A glutamate on a helix of human BTB/POZ domain-containing protein 19 (BTBD19) stood out in this site: a charged residue that the starting minibinder met with a phenylalanine, an arginine and a tyrosine. Everything said here about structures and binding outcomes came from computational prediction, and none of it was measured.

Target sequence: MEPLGLVVHGKAEPFSAALRSLVNNPRYSDVCFVVGQERQEVFAHRCLLACRCNFFQRLLGTEPGPGVPSPVVLSTVPTEAFLAVLEFLYTNSVKLYRHSVLEVLTAAVEYGLEELRELCLQFVVKVLDVDLVCEALQVAVTFGLGQLQERCVAFIEAHSQEALRTRGFLELSAAALLPLLRSDKLCVDEAELVRAARSWARVGAAVLERPVAEVAAPVVKELRLALLAPAELSALEEQNRQEPLIPVEQIVEAWKCHALRRGDEARGAPCRRRRGTLPREHHRFLDLSFK

Starting binder, 81 residues: SYIVFIRIWAWRHSPERIIRYAWEEAREYAEEGYEVWIFIYGGTEEYLRRIFEALKELLEKAGLKVRIEIKDGTIWIEARE

Predicted complex (target, then binder):
Amino acid sequence: MEPLGLVVHGKAEPFSAALRSLVNNPRYSDVCFVVGQERQEVFAHRCLLACRCNFFQRLLGTEPGPGVPSPVVLSTVPTEAFLAVLEFLYTNSVKLYRHSVLEVLTAAVEYGLEELRELCLQFVVKVLDVDLVCEALQVAVTFGLGQLQERCVAFIEAHSQEALRTRGFLELSAAALLPLLRSDKLCVDEAELVRAARSWARVGAAVLERPVAEVAAPVVKELRLALLAPAELSALEEQNRQEPLIPVEQIVEAWKCHALRRGDEARGAPCRRRRGTLPREHHRFLDLSFK
Amino acid sequence: SYIVFIRIWAWRHSPERIIRYAWEEAREYAEEGYEVWIFIYGGTEEYLRRIFEALKELLEKAGLKVRIEIKDGTIWIEARE
Repeated sequence: MEPLGLVVHGKAEPFSAALRSLVNNPRYSDVCFVVGQERQEVFAHRCLLACRCNFFQRLLGTEPGPGVPSPVVLSTVPTEAFLAVLEFLYTNSVKLYRHSVLEVLTAAVEYGLEELRELCLQFVVKVLDVDLVCEALQVAVTFGLGQLQERCVAFIEAHSQEALRTRGFLELSAAALLPLLRSDKLCVDEAELVRAARSWARVGAAVLERPVAEVAAPVVKELRLALLAPAELSALEEQNRQEPLIPVEQIVEAWKCHALRRGDEARGAPCRRRRGTLPREHHRFLDLSFK
Repeated sequence: SYIVFIRIWAWRHSPERIIRYAWEEAREYAEEGYEVWIFIYGGTEEYLRRIFEALKELLEKAGLKVRIEIKDGTIWIEARE
């Protein structure tokens, strides 16, 4: 017969505050991190890290070495995000801010902190706005966060013109841009989308040190050139001669669609109007079912 | 051993800059006795393949003990003396 016992609890806030006081505190510390581009020293406690996080358990090992260990270098994580991770590991709670939550989320994914990842995802969704959404989409695509990706794409579909004008849009990777260009739900005229893609490719060309056309190559097939008015397509040809963006073959196919008056369903998405846009007069040739 | 963890966003740098930076960091830290972990995220498949092939060759020729993999749009490098 096992004796009856009662679990009793002390106050959570004083307990949490005591552990929080050890975050970045050299007292009792047995590991030092060098964090971020500023190479800021952050003191930590191996027992708390290893018991709360398998990534740190593997990174730090089970037994400390003799003497004073060399620092562990985390060269690119911002110090603020790393301190947030430590606070969560020490106290099981952390204050999240819009300006840093994507970096905390990134660290949570990298360190395998599933609960922190989910808490960050919930916070990102709550604070999502036009100026954050493209950066959030990039994080989602980079780490395969499908629910966040769907929420970001849906937000951009509802705010398409505004989102395309942001710095975050210009900084998207090609992989992150593709889901947007494939969407039938964008509320932006195709001529404007082509201009946005050129601006995006110019930024990528500077960053990658490559020609605009090479940067654009992974994504340009998703532009629906048959939707351009003939005058717009002609202007695109002139711009393309001066600054190549789109293979001439793709422009030729768009002219063939105009000349033959066909919406080629075999090509699928390239001829379909985006659902958020109003029909224009030149789109009538794309629907020959009326014949 | 001691560890350095380096993250690189591939779509934010040219492949040549990534190769040079990752090579130099791996060599310098390994000479100091560190085990070097480098994660290169993102970029096009073509750029990641160029980076992967060049780094595998350079790191092996430098005499480092290297494990390098490409998976899910990420290059993962572990290097040590």

That glutamate was target Glu110, and its binder partners were Phe5, Arg7 and Tyr41. The binder's first strand paired with the target backbone at Val73 and Ser75, while the following loop and the start of the first helix reached target Leu208, Glu209 and Arg210. Each round was made from, and compared with, the best design so far, called the parent.

Round 1 made Y2K, A10L and Y47E. Basically, they pushed predicted binding slightly upward. Near the binder's N terminus, Tyr2 had rested against target Pro69 and Ser70, whereas Lys2 lay against Pro71. Loop position 10 grazed target Leu208 as either residue. In the second helix, Glu47 gave up the tyrosine's contact with target Leu208 and its hydrogen bond to Glu214, and binder Trp11 lost a hydrogen bond to the target Glu171 backbone. These changes, mostly losses, did not explain the gain. The variant became the parent.

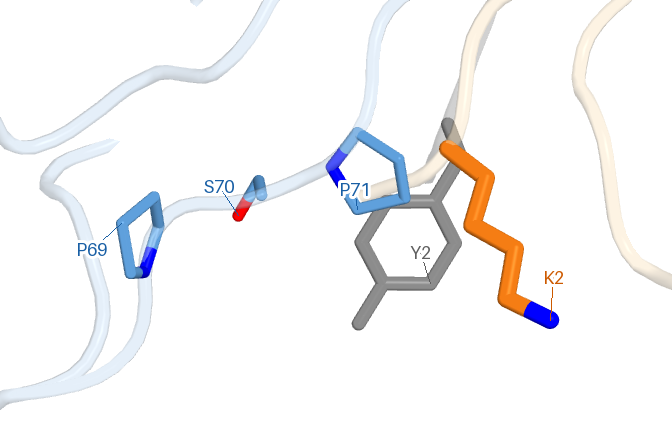
Y2K beside target Pro69, Ser70 and Pro71, with the old side chain gray, the new one orange and target residues blue. These views use one predicted model apiece and draw its polar contacts as dashes; a bond that most other predictions lack is treated as absent in the text.

For round 2, looking at L10A, R12M and F39M, the computed binding verdict was neutral. In the binder loop, Ala10 lost its light touch on target Leu208, and Met12 brushed only Val207 where arginine had also reached Leu208. Position 39, on the second strand, had no lasting target contact as phenylalanine or methionine. Only marginal contacts had changed, and the parent stayed.

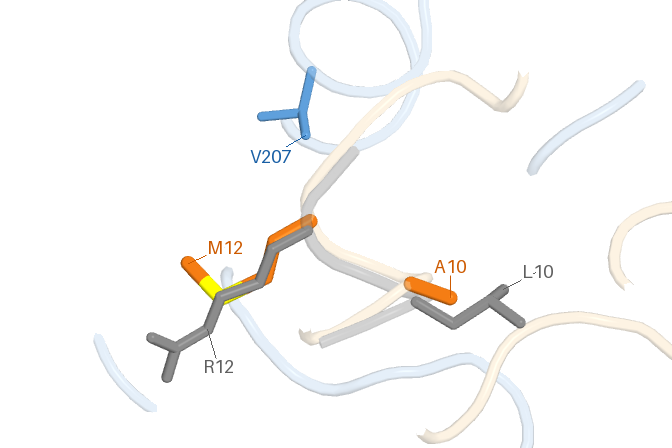
R12M and L10A with target Val207.

Round 3 entry — L10A, R12K and E35Y, binder against the target: no real change from the parent in predicted binding. Ala10 and Lys12 kept the loop's glancing contacts, and Tyr35, on the second strand, just reached target Thr62. Target Arg210 gained a salt bridge with binder Glu47 and lost one with Glu16, while binder Lys2 and Phe5 slipped off target Pro71 and Phe55, respectively. The shifts may have offset one another. Nothing was carried forward.

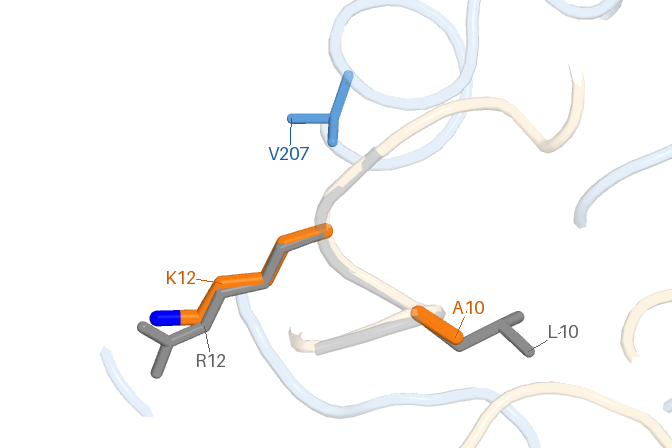
R12K and L10A with target Val207.

Round 4 made L10A, T74Y and W76E, which basically moved modelled binding nowhere. Ala10 still grazed target Leu208. On the binder's fourth strand, position 74 stayed clear of the target, and Glu76 came just within reach of target Arg58 without forming a salt bridge. Binder Arg7 lost its bridge to target Glu103, binder Glu16 its bridge to Arg210, and binder Trp37 its contact with Phe55, at no evident net cost. The parent was retained.

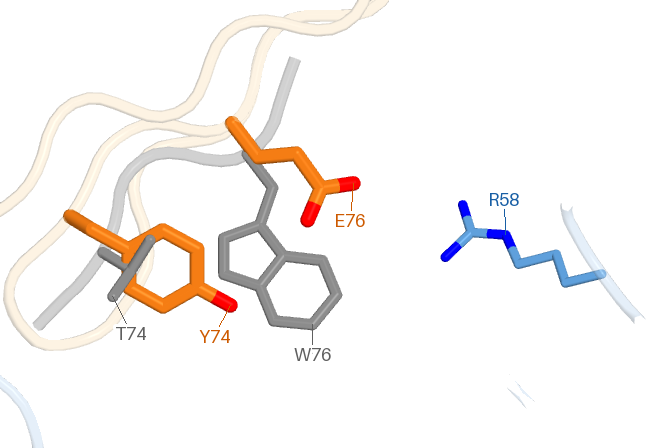
W76E and T74Y with target Arg58.

In round 5, looking at R7K, L10A and E78D, the predicted binding verdict was strongly unfavorable. On the first strand, Arg7 had bridged target Glu103 and Glu110 and hydrogen-bonded to the Thr76 backbone. Lys7 kept only the Glu110 bridge and packing against Thr76. On the fourth strand, the shorter Asp78 lost the salt bridge from Glu78 to target Arg58. Binder Ala10 and Lys2 came away from target Leu208 and Pro71, and target Arg210 again traded binder Glu16 for Glu47.

Arginine's broad guanidinium group can serve several partners at once more readily than lysine's amine, making R7K a plausible cause, although E78D could have shared the blame. The variant was dropped.

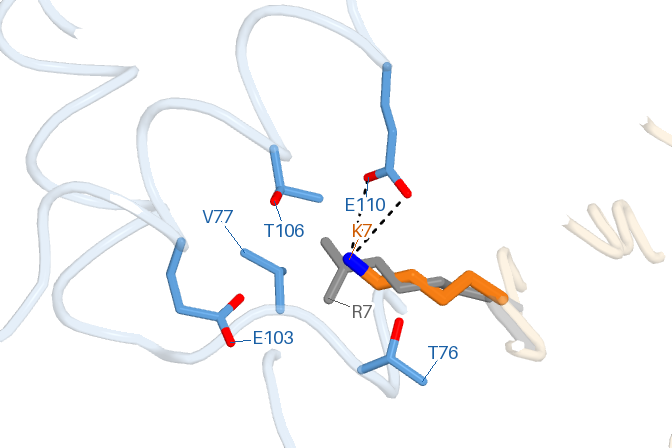
R7K with target Thr76, Val77, Glu103, Thr106 and Glu110.

Round 6 entry — L10A, E47M and K65E: a computed improvement on the parent. Met47 lightly touched target Leu208, where Glu47 had held no contact, and binder Pro15 settled against target Arg210. Ala10 skimmed Leu208 as leucine had, and position 65, on the third strand, stayed off the interface. An uncharged, flexible side chain may have suited the neighborhood of Leu208, but its contribution was not isolated. All three substitutions passed into the new parent.

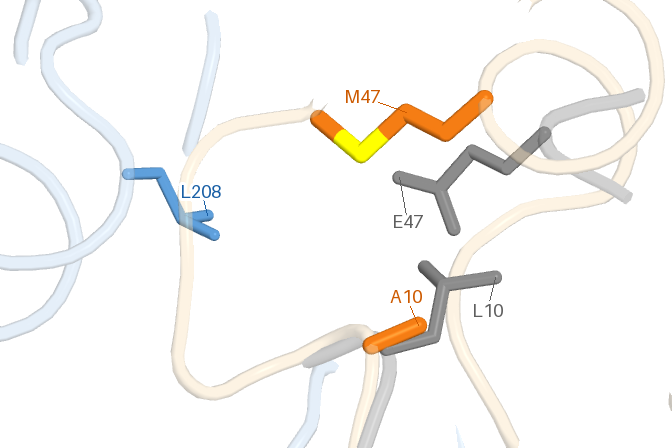
L10A and E47M with target Leu208.

Round 7 made F52L alone. Basically, it pushed predicted binding downward. Neither side chain at this second-helix position engaged the target, yet binder Phe5, Ser14 and Pro15 lost their packing against target Glu110, Leu208 and Arg210, respectively. New hydrogen bonds from binder Ser1 to target Glu63 and Ser70 did not compensate. The smaller leucine may have altered the binder's internal packing and so shifted its binding face. Phe52 stayed.

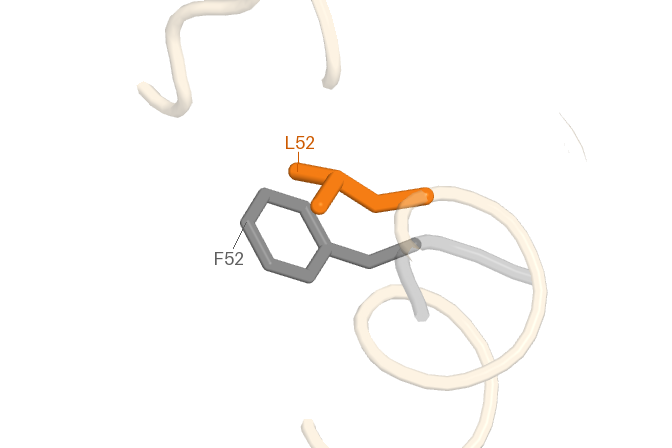
F52L, with no target residue near enough to be drawn.

For round 8, looking at K2T, the modelled binding verdict was neutral. Lys2 had leaned on target Ser70 in this parent, and the branched threonine reached Val72 as well. Binder Ile6 and Trp9 gained packing against target Ser75 and Thr142, and Arg7 a hydrogen bond to target Thr76. However, target Phe55 lost contact with binder Phe5 and Trp37, perhaps cancelling those gains. The parent kept Lys2.

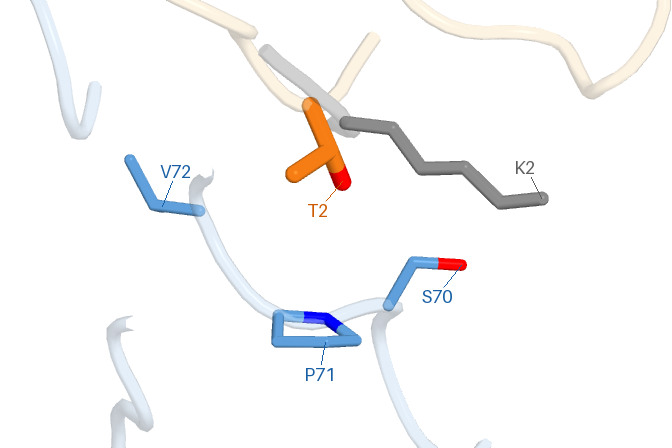
K2T with target Ser70, Pro71 and Val72.

Round 9 entry — H13W, M47E and E65K: a predicted regression from the parent. In the loop, His13 had grazed target Val207 and Leu208, and the bulkier Trp13 reached only Leu208. Glu47 lost methionine's touch on Leu208, and position 65 remained out of contact. Binder Ser14 lost its packing with target Leu208 and its hydrogen bond to Glu209, binder Phe5 exchanged target Glu110 for Leu59, and binder Trp9 picked up Thr142. A looser fit around Leu208 was a possible cause, though no single substitution could be blamed. None was kept.

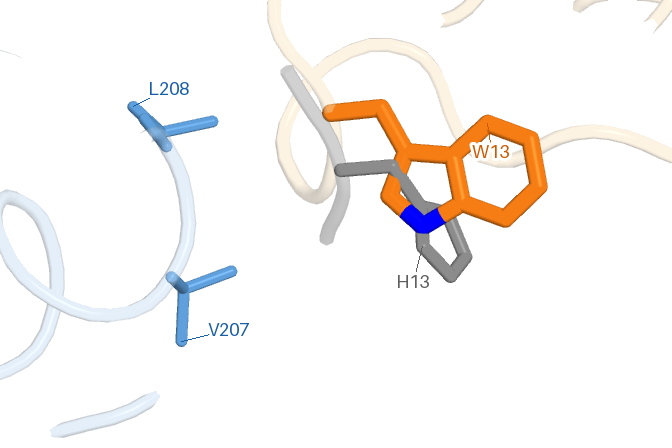
H13W with target Val207 and Leu208.

Round 10 made R12K and F39R, which basically nudged computed binding slightly upward. Lys12 brushed target Val207 just as arginine had. Binder Arg39 formed a hydrogen bond to the target Glu110 backbone, from a position where phenylalanine and methionine had found no partner, and binder Arg7 gained one to target Thr76. A long hydrogen-bond donor at position 39 seemed the likelier contributor, though it was not tested alone. Both substitutions entered the parent.

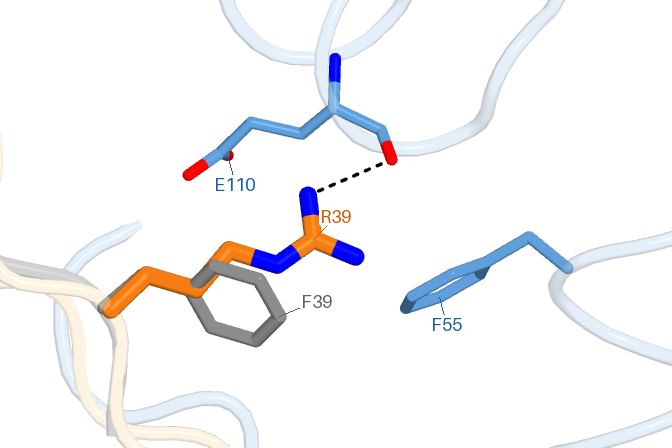
F39R with target Phe55 and Glu110.

In round 11, looking at K12R, E35R and R39F, the predicted binding verdict was slightly unfavorable. Arg12 formed a salt bridge with target Glu171 and Arg35 skimmed target Leu59, but Phe39 could not keep the hydrogen bond to Glu110. Binder Trp37 also came off target Phe55 and Arg58, and binder Glu78 lost its bridge to Arg58. The new salt bridge apparently did not cover these losses, and the parent stood.

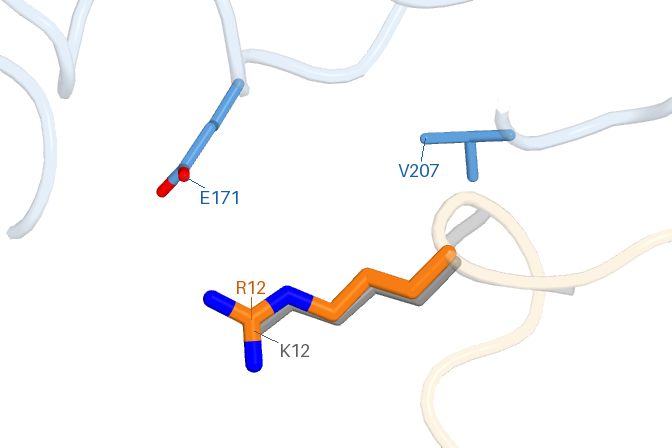
K12R with target Glu171 and Val207.

Round 12 entry — L59F, binder against the target: essentially no change in modelled binding. This position in the binder's second helix lay off the interface with either side chain. The hydrogen bond from binder Arg7 moved to the backbone of target Thr76, and binder Trp9 and Tyr34 gained packing against target Thr142 and Pro71. The larger ring appeared to be tolerated but was not adopted.

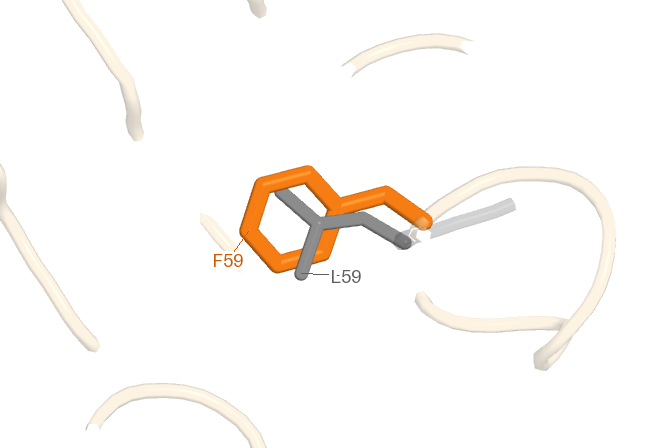
L59F in the binder, with no target residue close enough to show.

Round 13 made F5Y. Basically, predicted binding stayed where it was. Tyr5 preserved the first strand's backbone pairing with target Val73 and Ser75 and its packing against Leu74 and Glu110. It added contact with target Phe55 and a hydrogen bond to Glu110. Nearby, binder Ile3 paired with the target Pro71 backbone, while binder Arg7 lay against Glu110 and bonded to Thr76 through its own backbone instead. The cost of stripping water from the new hydroxyl may have offset its hydrogen bond. Phe5 remained.

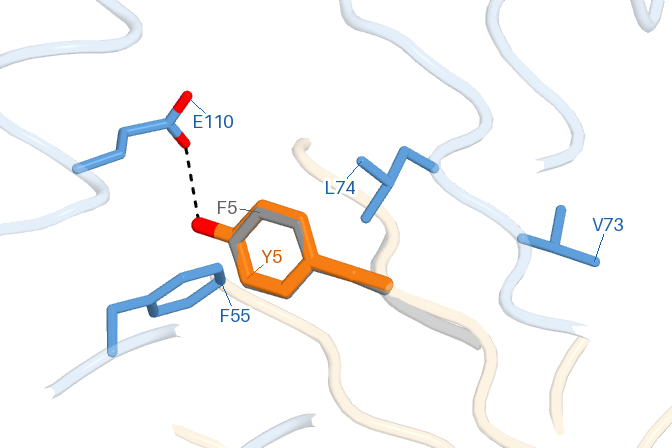
F5Y with target Phe55, Val73, Leu74 and Glu110.

Round 14 entry — K2T, E25M and E65K: a slight predicted improvement on the parent. Lys2 had only grazed target Pro71, whereas Thr2 sat against Ser70 and Val72, and binder Tyr34 gained a hydrogen bond to the Pro71 backbone. Position 25, in the first helix, and position 65 had no stable target contact before or after. Threonine looked the closer fit, but K2T alone had been neutral in round 8, so the gain may have depended on its companions or on the changed parent. All three were kept.

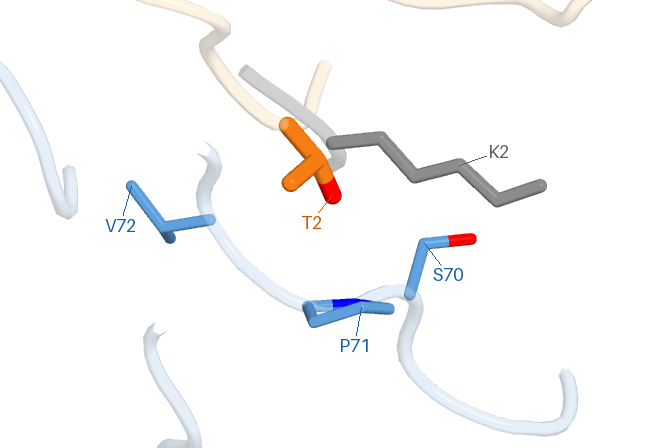
K2T beside target Ser70, Pro71 and Val72.

For round 15, looking at H13F and R17K, the computed binding verdict was neutral. Phe13 skimmed target Val207 and Leu208 as histidine had, and Lys17, in the first helix, preserved arginine's salt bridge to target Glu209. Binder Trp9 gained contact with target Thr142. Either positive side chain seemed sufficient for this simple charge pair. The parent was unchanged.

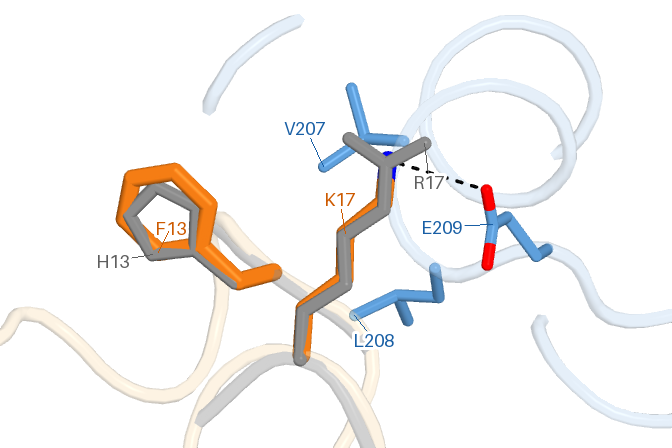
R17K and H13F with target Val207, Leu208 and Glu209.

The best design overall came from round 14 and differed from the start by Y2T, R12K, E25M, F39R and Y47M. It was predicted to bind far better than the starting design, and its interface was modelled with confidence.

Final binder: STIVFIRIWAWKHSPERIIRYAWEMAREYAEEGYEVWIRIYGGTEEMLRRIFEALKELLEKAGLKVRIEIKDGTIWIEARE

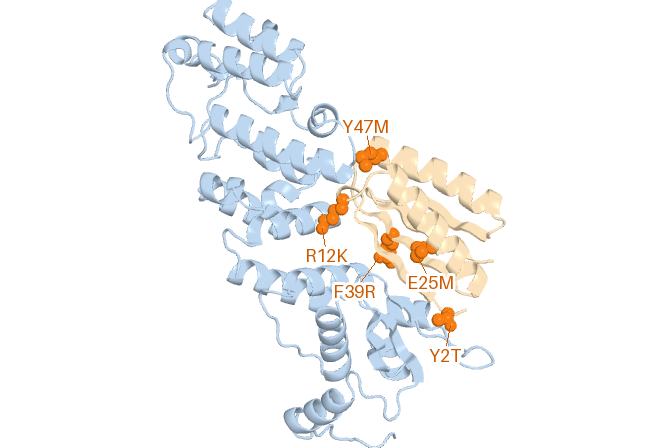
The whole final complex, with the target pale blue, the binder pale orange and side chains that differ from the start as orange spheres.

The predictions favored a binder whose first strand paired, through Ile3 and Phe5, with target Val73 and Ser75, and whose side chains surrounded target Glu110. That meant phenylalanine or tyrosine at position 5, an arginine at 7 that also reached target Glu103, tyrosine at 41 and probably arginine at 39. Large aromatics covered the neighboring surfaces, though they were never varied: binder Trp9 on target Thr106 and Phe143, Trp11 on target Gln138, Thr142 and Ser173, and Trp37 on target Phe55, Arg58 and Leu59. Binder Tyr29 and Tyr34 lay against target Val73 and hydrogen-bonded to target Arg39 and Pro71, respectively.

At the edges, the favored design carried threonine at 2, serine at 14, proline at 15, methionine at 47 and a positive residue at 17 facing target Glu209, while positions 10 and 12 accepted varied side chains. The predictions argued against shrinking Phe52 to leucine, even though it lay off the interface. On evidence from combined substitutions only, they also disfavored lysine at 7 with aspartate at 78 most strongly, tryptophan at 13 with glutamate at 47 plainly, and giving up binder Arg39 while adding arginines at 12 and 35 slightly.